Scientist: The target is an acyltransferase from Gammaproteobacteria: MSIFNRAKLNICNLVARNNLSLFVSQGQLTFKKGCFVNNNCSFNCLDSIQIGENTIFGEGVKVYDHDHIIDNEYYVSKNEFITSPVKIGSNCWIGTNTIILKGVSITDNVIIGANSLVNKSISEAGVYVSKNGVLTKIK

The starting minibinder is: MKKRFDFKMIDANGKKAFGIAIYDEDKEILFEKIYTFDNNGEPTQPMTIFIMSKMTSEEIKELIRQQGEDAEIIEN

A model of the two together, with the target as the first chain:
């Protein structure tokens, strides 16, 4: 039996501050044990978003595993999406107002400074901050 | 038609949490609000969950149980 088009959500008794929004359509959103989500975060899942153990999110973090399809005349489709899974590792600290875009994979033990745009995967543990719009490893 | 599921769970701090899930069969949307209490016993603003999927009642219950290992549907 196929389980196509069925939303799945596992939050492992997630601890969250105020105004957490979890949006799941056909995909699977999973938080492993020990995660903490500060105020006003949202996780928007159409395919797959997985968060490893003990990862902590600052205020206002937004995560998306999809984008609207845009045609050759730059019209945005209301109902069609391109998706690419997001995976965030264990023991990460995602700084306040960070946006994580589709297809990003972040390895374990990564710290991302506040107000970052993460549109490329991070494969090395360390501390990353936004410098001139580019996420840069500083440790 | 709308179906309502009340449930309870324990958050990672050992505090009680209560949830209300309402499934709109016509729109195929499950909406949940999960309420916890702070250290002063004051209710927090709820966690809001929107799930856009076609689901049976058993699938909704299973989804709720997966939200926490101690999640339990409250029978009326």
């Amino acid at each position: 039996m196929s389980i196509f088009n069925r939303a799945k959500l596992n939050i492992c008794n997630l601890v969250a501050r105020n105004n957490l929004s979890l949006f799941v359509s056909q995909g699977q959103l999973t938080f492993k044990k020990g995660c903490f989500v500060n105020n006003n975060c949202s996780f928007n899942c159409l395919d797959s978003i997985q968060i490893g153990e003990n990862t902590i999110f600052g205020e206002g973090v937004k995560v998306y595993d999809h984008d609207h399809i845009i045609d050759n005349e730059y019209y945005v489709s209301k109902n069609e999406f391109i998706t690419s899974p997001v995976k965030i590792g264990s023991n990460c600290w995602i700084g306040t107002n960070t946006i994580i875009l589709k297809g990003v994979s972040i390895t374990d033990n990564v710290i991302i400074g506040a107000n970052s745009l993460v549109n490329k995967s991070i494969s090395e543990a360390g501390v990353y901050v936004s410098k001139n719009g580019v996420l840069t490893k500083i440790k | 038609m709308k179906k309502r599921f009340d449930f309870k769970m324990i958050d990672a701090n050992g505090k009680k949490a209560f949830g209300i899930a309402i499934y709109d069969e016509d729109k195929e949307i499950l909406f949940e609000k999960i309420y916890t209490f702070d250290n002063n016993g004051e209710p927090t603003q709820p966690m809001t969950i929107f799930i856009m999927s076609k689901m049976t009642s058993e699938e909704i219950k299973e989804l709720i149980r997966q939200q926490g290992e101690d999640a339990e549907i409250i029978e009326n």

Colleague: None of these binders has been made or assayed, so every structure and binding effect here is a prediction.

Scientist: What does Ile49Thr/Met52Asn do, in the binder's fourth strand?

Colleague: It underperforms the starting design in silico, and no reliable complex emerges. Originally, Ile49 rests against target Leu9 and Leu22, while Met52 lies against target Phe23 and Ser25 and pairs its backbone with Val24. Smaller, polar replacements probably cover that greasy surface poorly.

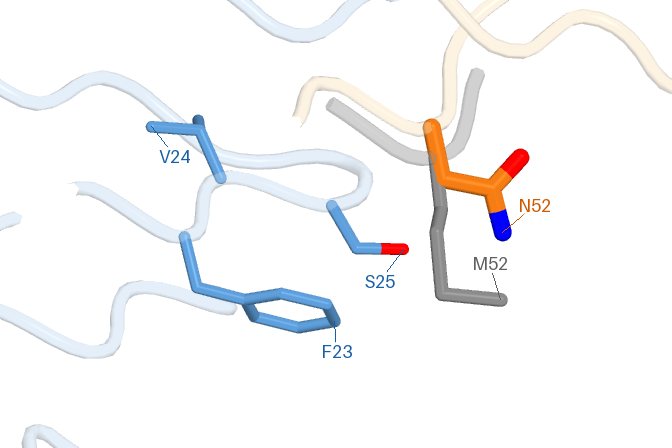
Met52Asn beside target Phe23, Val24 and Ser25, with the old side chain gray, the new one orange and target residues blue. Throughout, dashed lines are the polar contacts of just the one model drawn; some don't hold up in repeat predictions, and the text doesn't count them.

Scientist: And Ala12Met/Ile51Leu?

Colleague: This mutant also underperforms in silico, with its placement uncertain. Ala12, in a binder loop, starts out bonded backbone to backbone with target Asn13, and Ile51, in the fourth strand, only grazes target Ala7, Leu9 and Val24. Methionine might crowd the loop, but the two effects can't be separated.

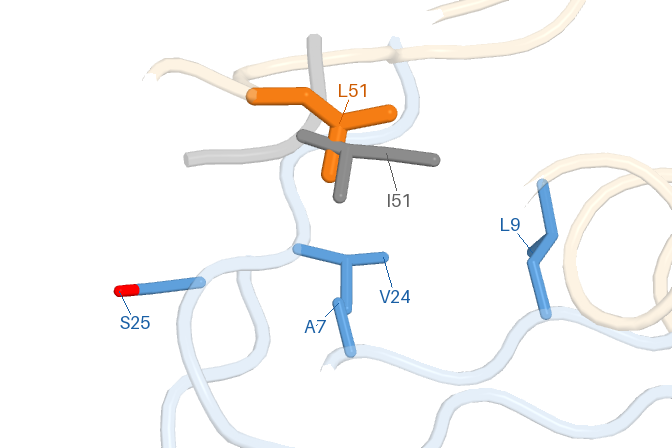
Ile51Leu, laid onto the earlier design's pose, near target Ala7, Leu9, Val24 and Ser25.

Scientist: How about Ala12Glu/Gln45Val?

Colleague: In silico it underperforms, again without settling on the target. Gln45, early in the fourth strand, hydrogen-bonds to target Asn18 through its backbone and also bonds to Asn19. Valine's side chain can't form such bonds, and glutamate adds bulk and charge near target Asn13, so either could be responsible.

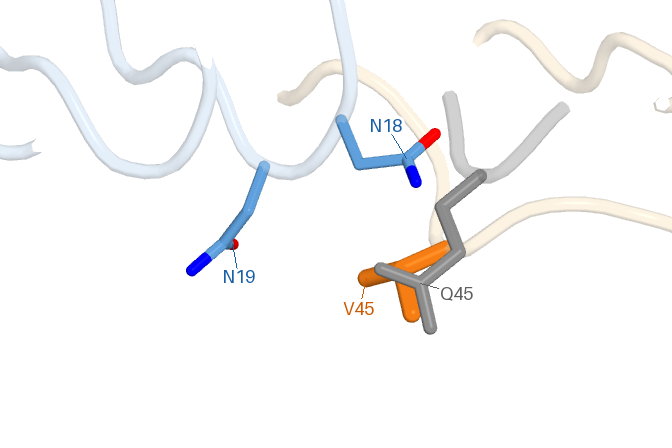
Gln45Val beside target Asn18 and Asn19.

Scientist: What about Glu59Ser/Leu63Gln, in the binder's helix?

Colleague: It performs about the same in silico, so the starting design remains the current lead. Serine gives up Glu59's salt bridge to target Arg6, and Gln63 brushes only Leu9 where leucine brushed Ala7 through Leu9. Backbone bonds to target Asn13 and Asn18 also disappear. The salt bridge therefore seems dispensable.

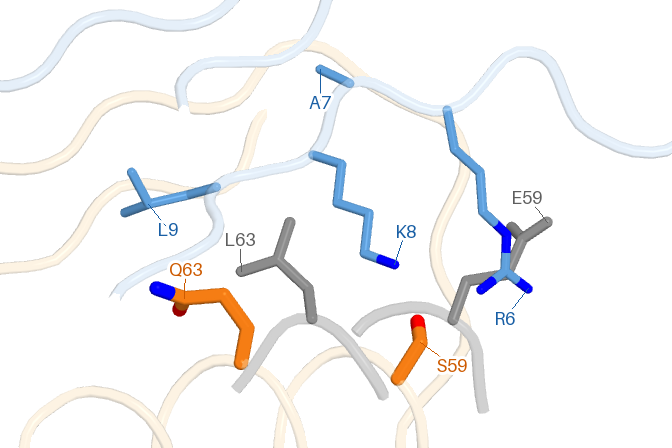
Glu59Ser/Leu63Gln near target Arg6, Ala7, Lys8 and Leu9.

Scientist: What happens with Pro46Gln/Met52Gln, in the fourth strand?

Colleague: It outperforms the start in silico and becomes the current lead. Pro46 hardly reaches target Asn19, whereas Gln46 pairs its backbone with Asn19 and Leu20, plausibly because it has the backbone NH that proline lacks. Gln52 keeps the Val24 pairing and trades Phe23 packing for a hydrogen bond to Ser25. Either mutation may contribute.

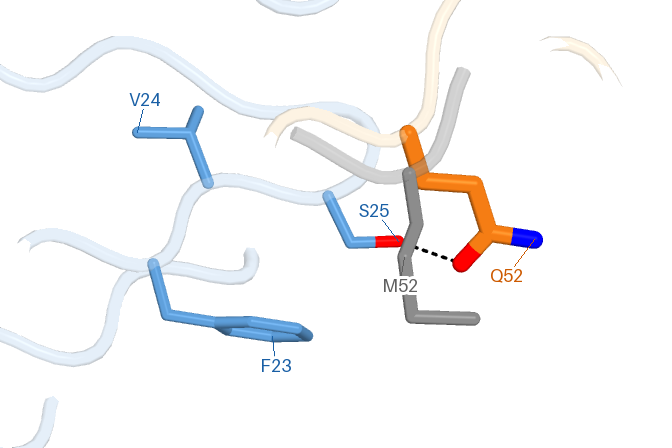
Met52Gln beside target Phe23, Val24 and Ser25.

Scientist: And Ser53Phe/Lys54Arg, where that strand runs into a loop?

Colleague: That underperforms heavily in silico, leaving no trustworthy binding arrangement. In the current lead, Ser53 nestles against target Ala7 and hydrogen-bonds to its backbone, while Lys54's backbone bonds to target Arg6. Phenylalanine lacks the hydroxyl and may be too large there.

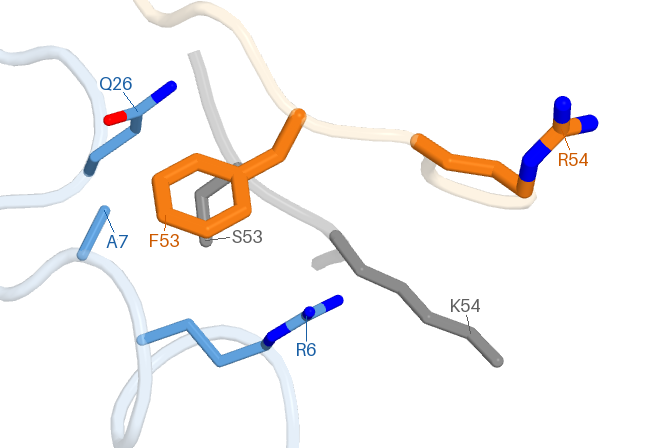
Ser53Phe/Lys54Arg near target Arg6, Ala7 and Gln26.

Scientist: How does Gln45Met/Ile51His fare?

Colleague: It underperforms by a wide margin in silico, and its docking is unresolved. Gln45 in the current lead lies along target Arg17 and bonds to its backbone and to Asn18, while Ile51 contacts target Leu9. Methionine lacks glutamine's amide, and histidine's polar ring may suit Leu9 badly.

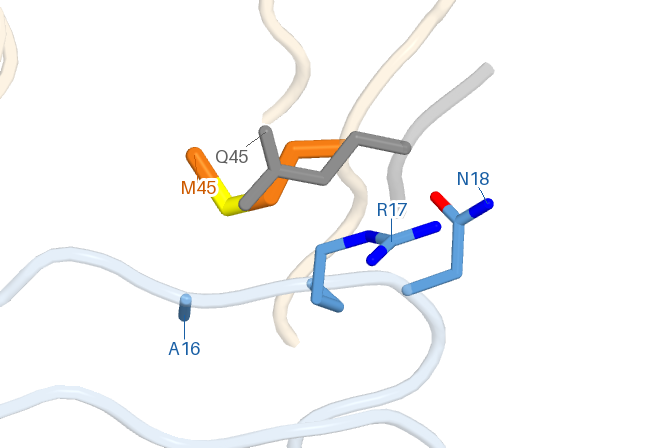
Gln45Met near target Ala16, Arg17 and Asn18.

Scientist: And Ile51Lys/Leu63Val?

Colleague: Here too the mutant strongly underperforms in silico, with no dependable complex. Both original residues lean on target Leu9, from the strand and helix respectively. Lysine could bring a charge into that nonpolar contact, and valine may be too short to reach it.

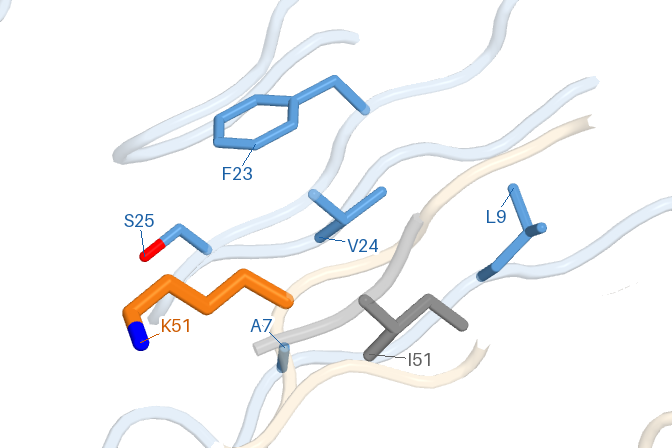
Ile51Lys, laid onto the earlier design's pose, near target Ala7, Leu9, Phe23, Val24 and Ser25.

Scientist: What about Gln52Leu/Ser53Gln?

Colleague: In silico it underperforms severely and finds no convincing position. Leucine can't reproduce Gln52's side-chain bond to target Ser25, and glutamine may be too long for Ser53's place against the target's Ala7 backbone.

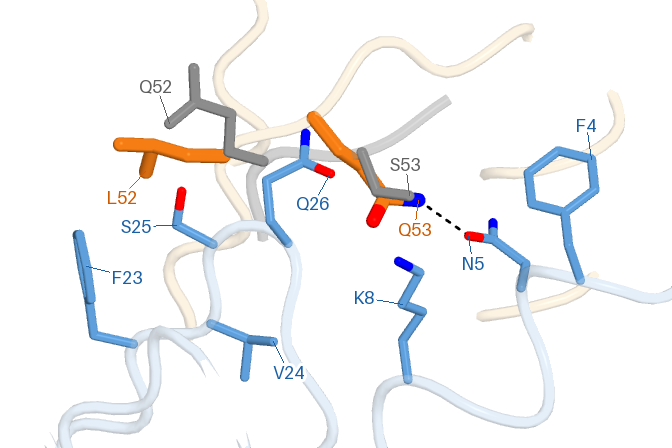
Gln52Leu/Ser53Gln near target Phe4, Asn5, Lys8 and Phe23 through Gln26.

Scientist: And Gln46Met/Ile49Leu?

Colleague: It underperforms the current lead in silico. Leu49 still meets target Leu9 and Leu22, as isoleucine does, but Met46 keeps only the Asn19 pairing and loses Leu20. The strands may align less well, though either mutation could cause that.

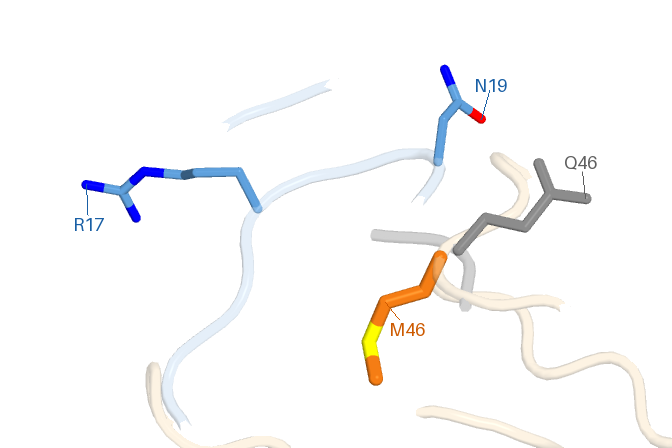
Gln46Met beside target Arg17 and Asn19.

Scientist: What does Gln45Leu/Ile51Leu give?

Colleague: It greatly outperforms the current lead in silico and replaces it. Leu45 exchanges the target Arg17 and Asn18 contacts for backbone pairing with Asn19. Leu51 reaches beyond target Leu9 to Ala7, Lys8 and Val24, and binder Met47 gains contact with Leu22. Better pairing and fuller packing probably both help. Ile51Leu also appears in the unsuccessful Ala12Met mutant, so its value may depend on the surrounding residues.

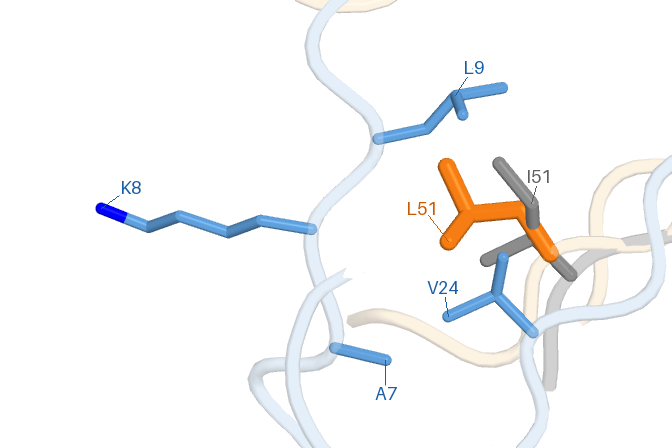
Ile51Leu among target Ala7, Lys8, Leu9 and Val24.

Scientist: How about Thr44Tyr/Gln66Tyr, in the fourth strand and the helix?

Colleague: This pair underperforms badly in silico. Tyr44 sits against target Asn18, which threonine only skims, but Tyr66 loses glutamine's bond to the target's Ile11 backbone and merely grazes Ser2 and Ile11. Binder Leu51 and Ser53 also let go of Ala7, suggesting that the bulky rings shift the fit.

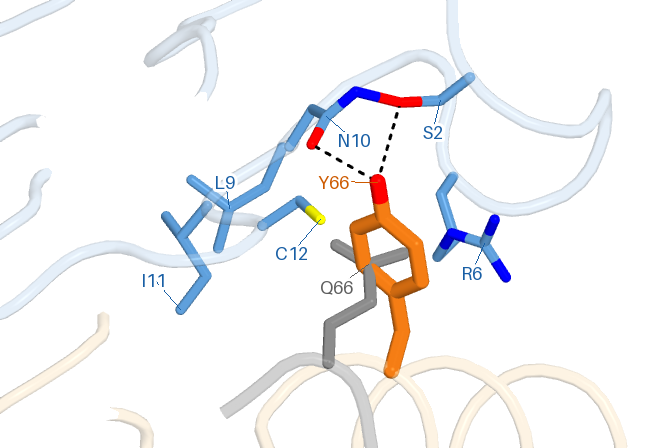
Gln66Tyr near target Ser2, Arg6 and Leu9 through Cys12.

Scientist: And Met9Lys/Thr44Ile/Lys54Met?

Colleague: The triple mutant outperforms in silico, making it the current lead. Position 9, in the binder's first strand, makes no lasting target contact either way. Ile44 settles against target Asn18, while Met54 largely withdraws from Arg6, possibly easing repulsion between positive charges. Binder Asn13 and Gln67 gain bonds to the backbones of target Ala16 and Leu14 respectively, although Met47 loses Leu22 and Leu63 loses Leu9. No single mutation can take the credit.

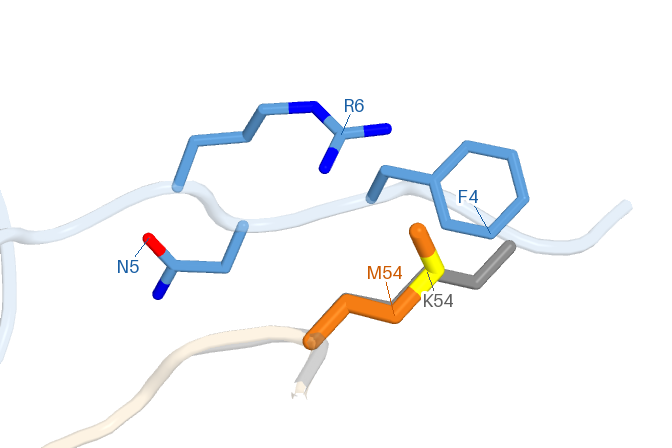
Lys54Met near target Phe4, Asn5 and Arg6.

Scientist: What about Gln46Pro/Met54Lys, restoring two original residues?

Colleague: It underperforms sharply in silico. Pro46 pairs with target Leu20 but loses Asn19, consistent with its missing NH. Lys54 gains a backbone bond to target Asn5, but returns a positive charge to Arg6's neighborhood, which may add to the cost.

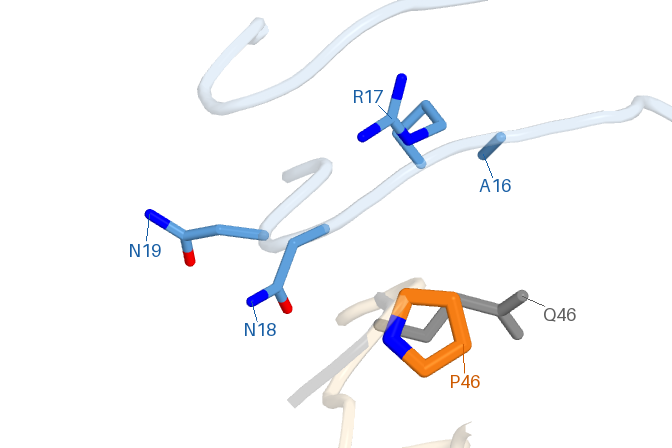
Gln46Pro near target Ala16, Arg17, Asn18 and Asn19.

Scientist: And Ala12Gln/Phe50Ser/Ser53Val?

Colleague: In silico, that underperforms by a long way. Gln12 swaps contact with target Val15 for Leu14 and bonds to the Asn13 and Leu14 backbones. Ser50, in the middle of the fourth strand, keeps its pairing with target Leu22 and Val24 and touches Phe23, but loses Ser25. Val53 rests on target Arg6 and Ala7 without serine's hydrogen bond. The lost ring and hydroxyl may outweigh the new bonds.

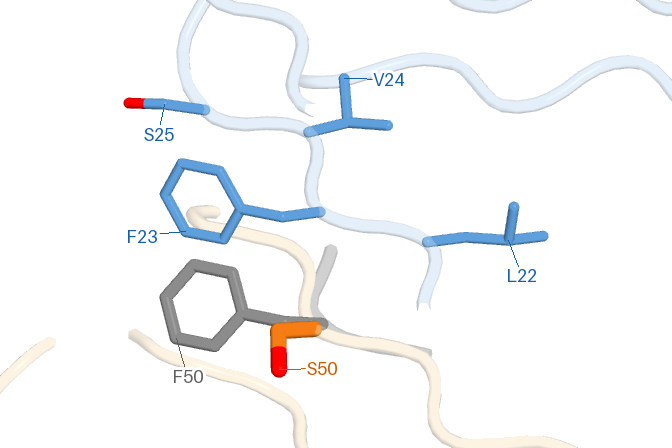
Phe50Ser beside target Leu22, Phe23, Val24 and Ser25.

Scientist: How does Leu45Met/Gln52Asn/Gln67Met do?

Colleague: It substantially underperforms in silico. Met45 preserves the pairing with target Asn19, but the shorter Asn52 loses the bond to Ser25. In the loop after the helix, Met67 lies against target Ile11 and Leu14 without glutamine's bonds to the Asn13 and Leu14 backbones. Those polar losses are the likely cost.

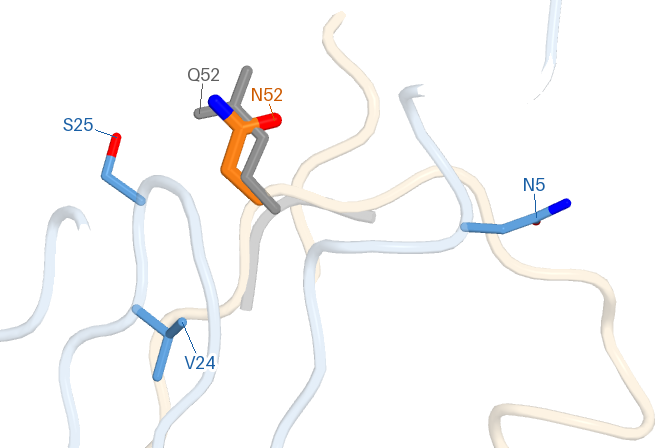
Gln52Asn near target Asn5, Val24 and Ser25.

Scientist: And Ala12Ser/Gln67Leu?

Colleague: The mutant underperforms in silico. Ser12 stays against target Val15 and trades Asn13 contact for a bond to Leu14's backbone. Leu67 rests on target Ile11 without glutamine's bonds, and binder Gly68 loses its bond to target Asn13. Nonpolar contact seems a poor substitute here.

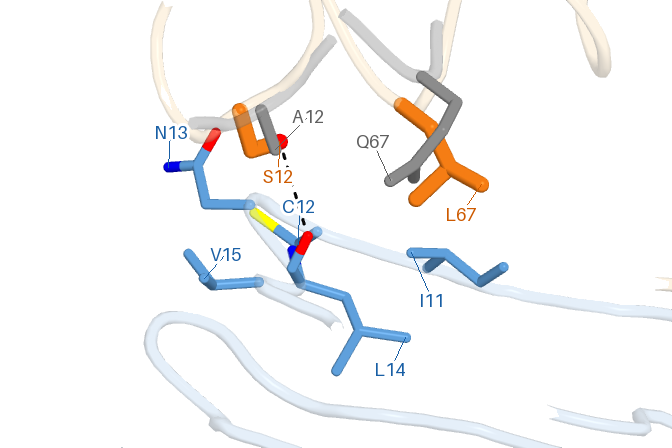
Ala12Ser/Gln67Leu beside target Ile11 through Val15.

Scientist: What about Ala12Lys/Met47Phe/Gln67Asn?

Colleague: It underperforms dramatically in silico. Phe47 extends the strand's contact from target Leu20 to Ala16 and Leu22, but Lys12 loses Val15, and Asn67 bonds to Ile11's backbone instead of those of Asn13 and Leu14. Binder Asn13 and Gly68 lose their bonds too, so extra packing apparently can't offset the disturbed loops.

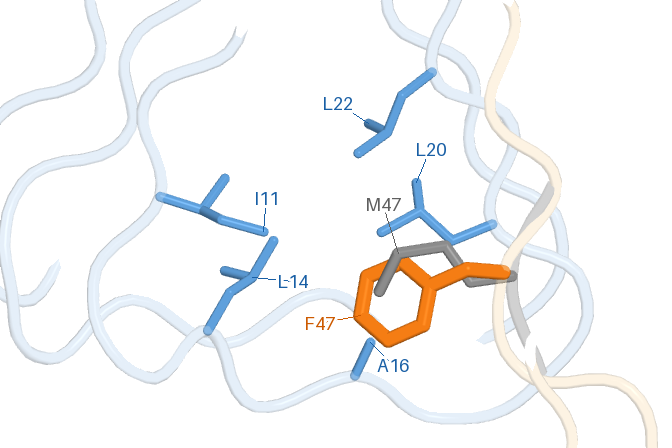
Met47Phe among target Ile11, Leu14, Ala16, Leu20 and Leu22.

Scientist: Which design comes out best overall?

Colleague: The current lead, which far outperforms the start in silico and has a confidently predicted interface. It carries Met9Lys/Thr44Ile/Gln45Leu/Pro46Gln/Ile51Leu/Met52Gln/Lys54Met: MKKRFDFKKIDANGKKAFGIAIYDEDKEILFEKIYTFDNNGEPILQMTIFLQSMMTSEEIKELIRQQGEDAEIIEN

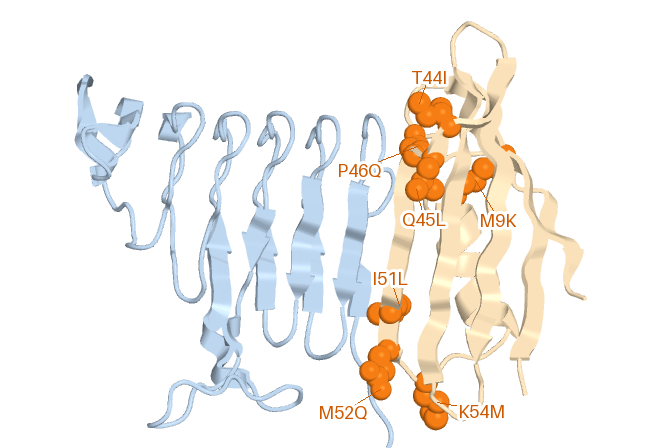
The whole final complex, with the target pale blue, the binder pale orange and side chains that differ from the start as orange spheres.

Scientist: So what does this target want from a binder?

Colleague: The predictions favor a strand that pairs its backbone with target Asn19, Leu20, Leu22 and Val24, through binder Leu45, Gln46, Thr48, Phe50 and Gln52. Nonpolar side chains support it: Ile44 against target Asn18, Met47 against Leu20, Ile49 against Leu9 and Leu22, Phe50 against Phe23, and Leu51 among Ala7, Leu9 and Val24.

At the edges, they favor polar groups with the right reach: binder Gln52 to target Ser25, the small Ser53 to Ala7's backbone, and Gln67 to the Asn13 and Leu14 backbones. Binder position 12 does best as alanine.

They disfavor proline at binder position 46, polar or charged residues at 49 through 51, larger residues at 53, tyrosines at 44 and 66 together, and loss of glutamine at 52 or 67. These mutations all come in combinations, so each individual preference remains an inference.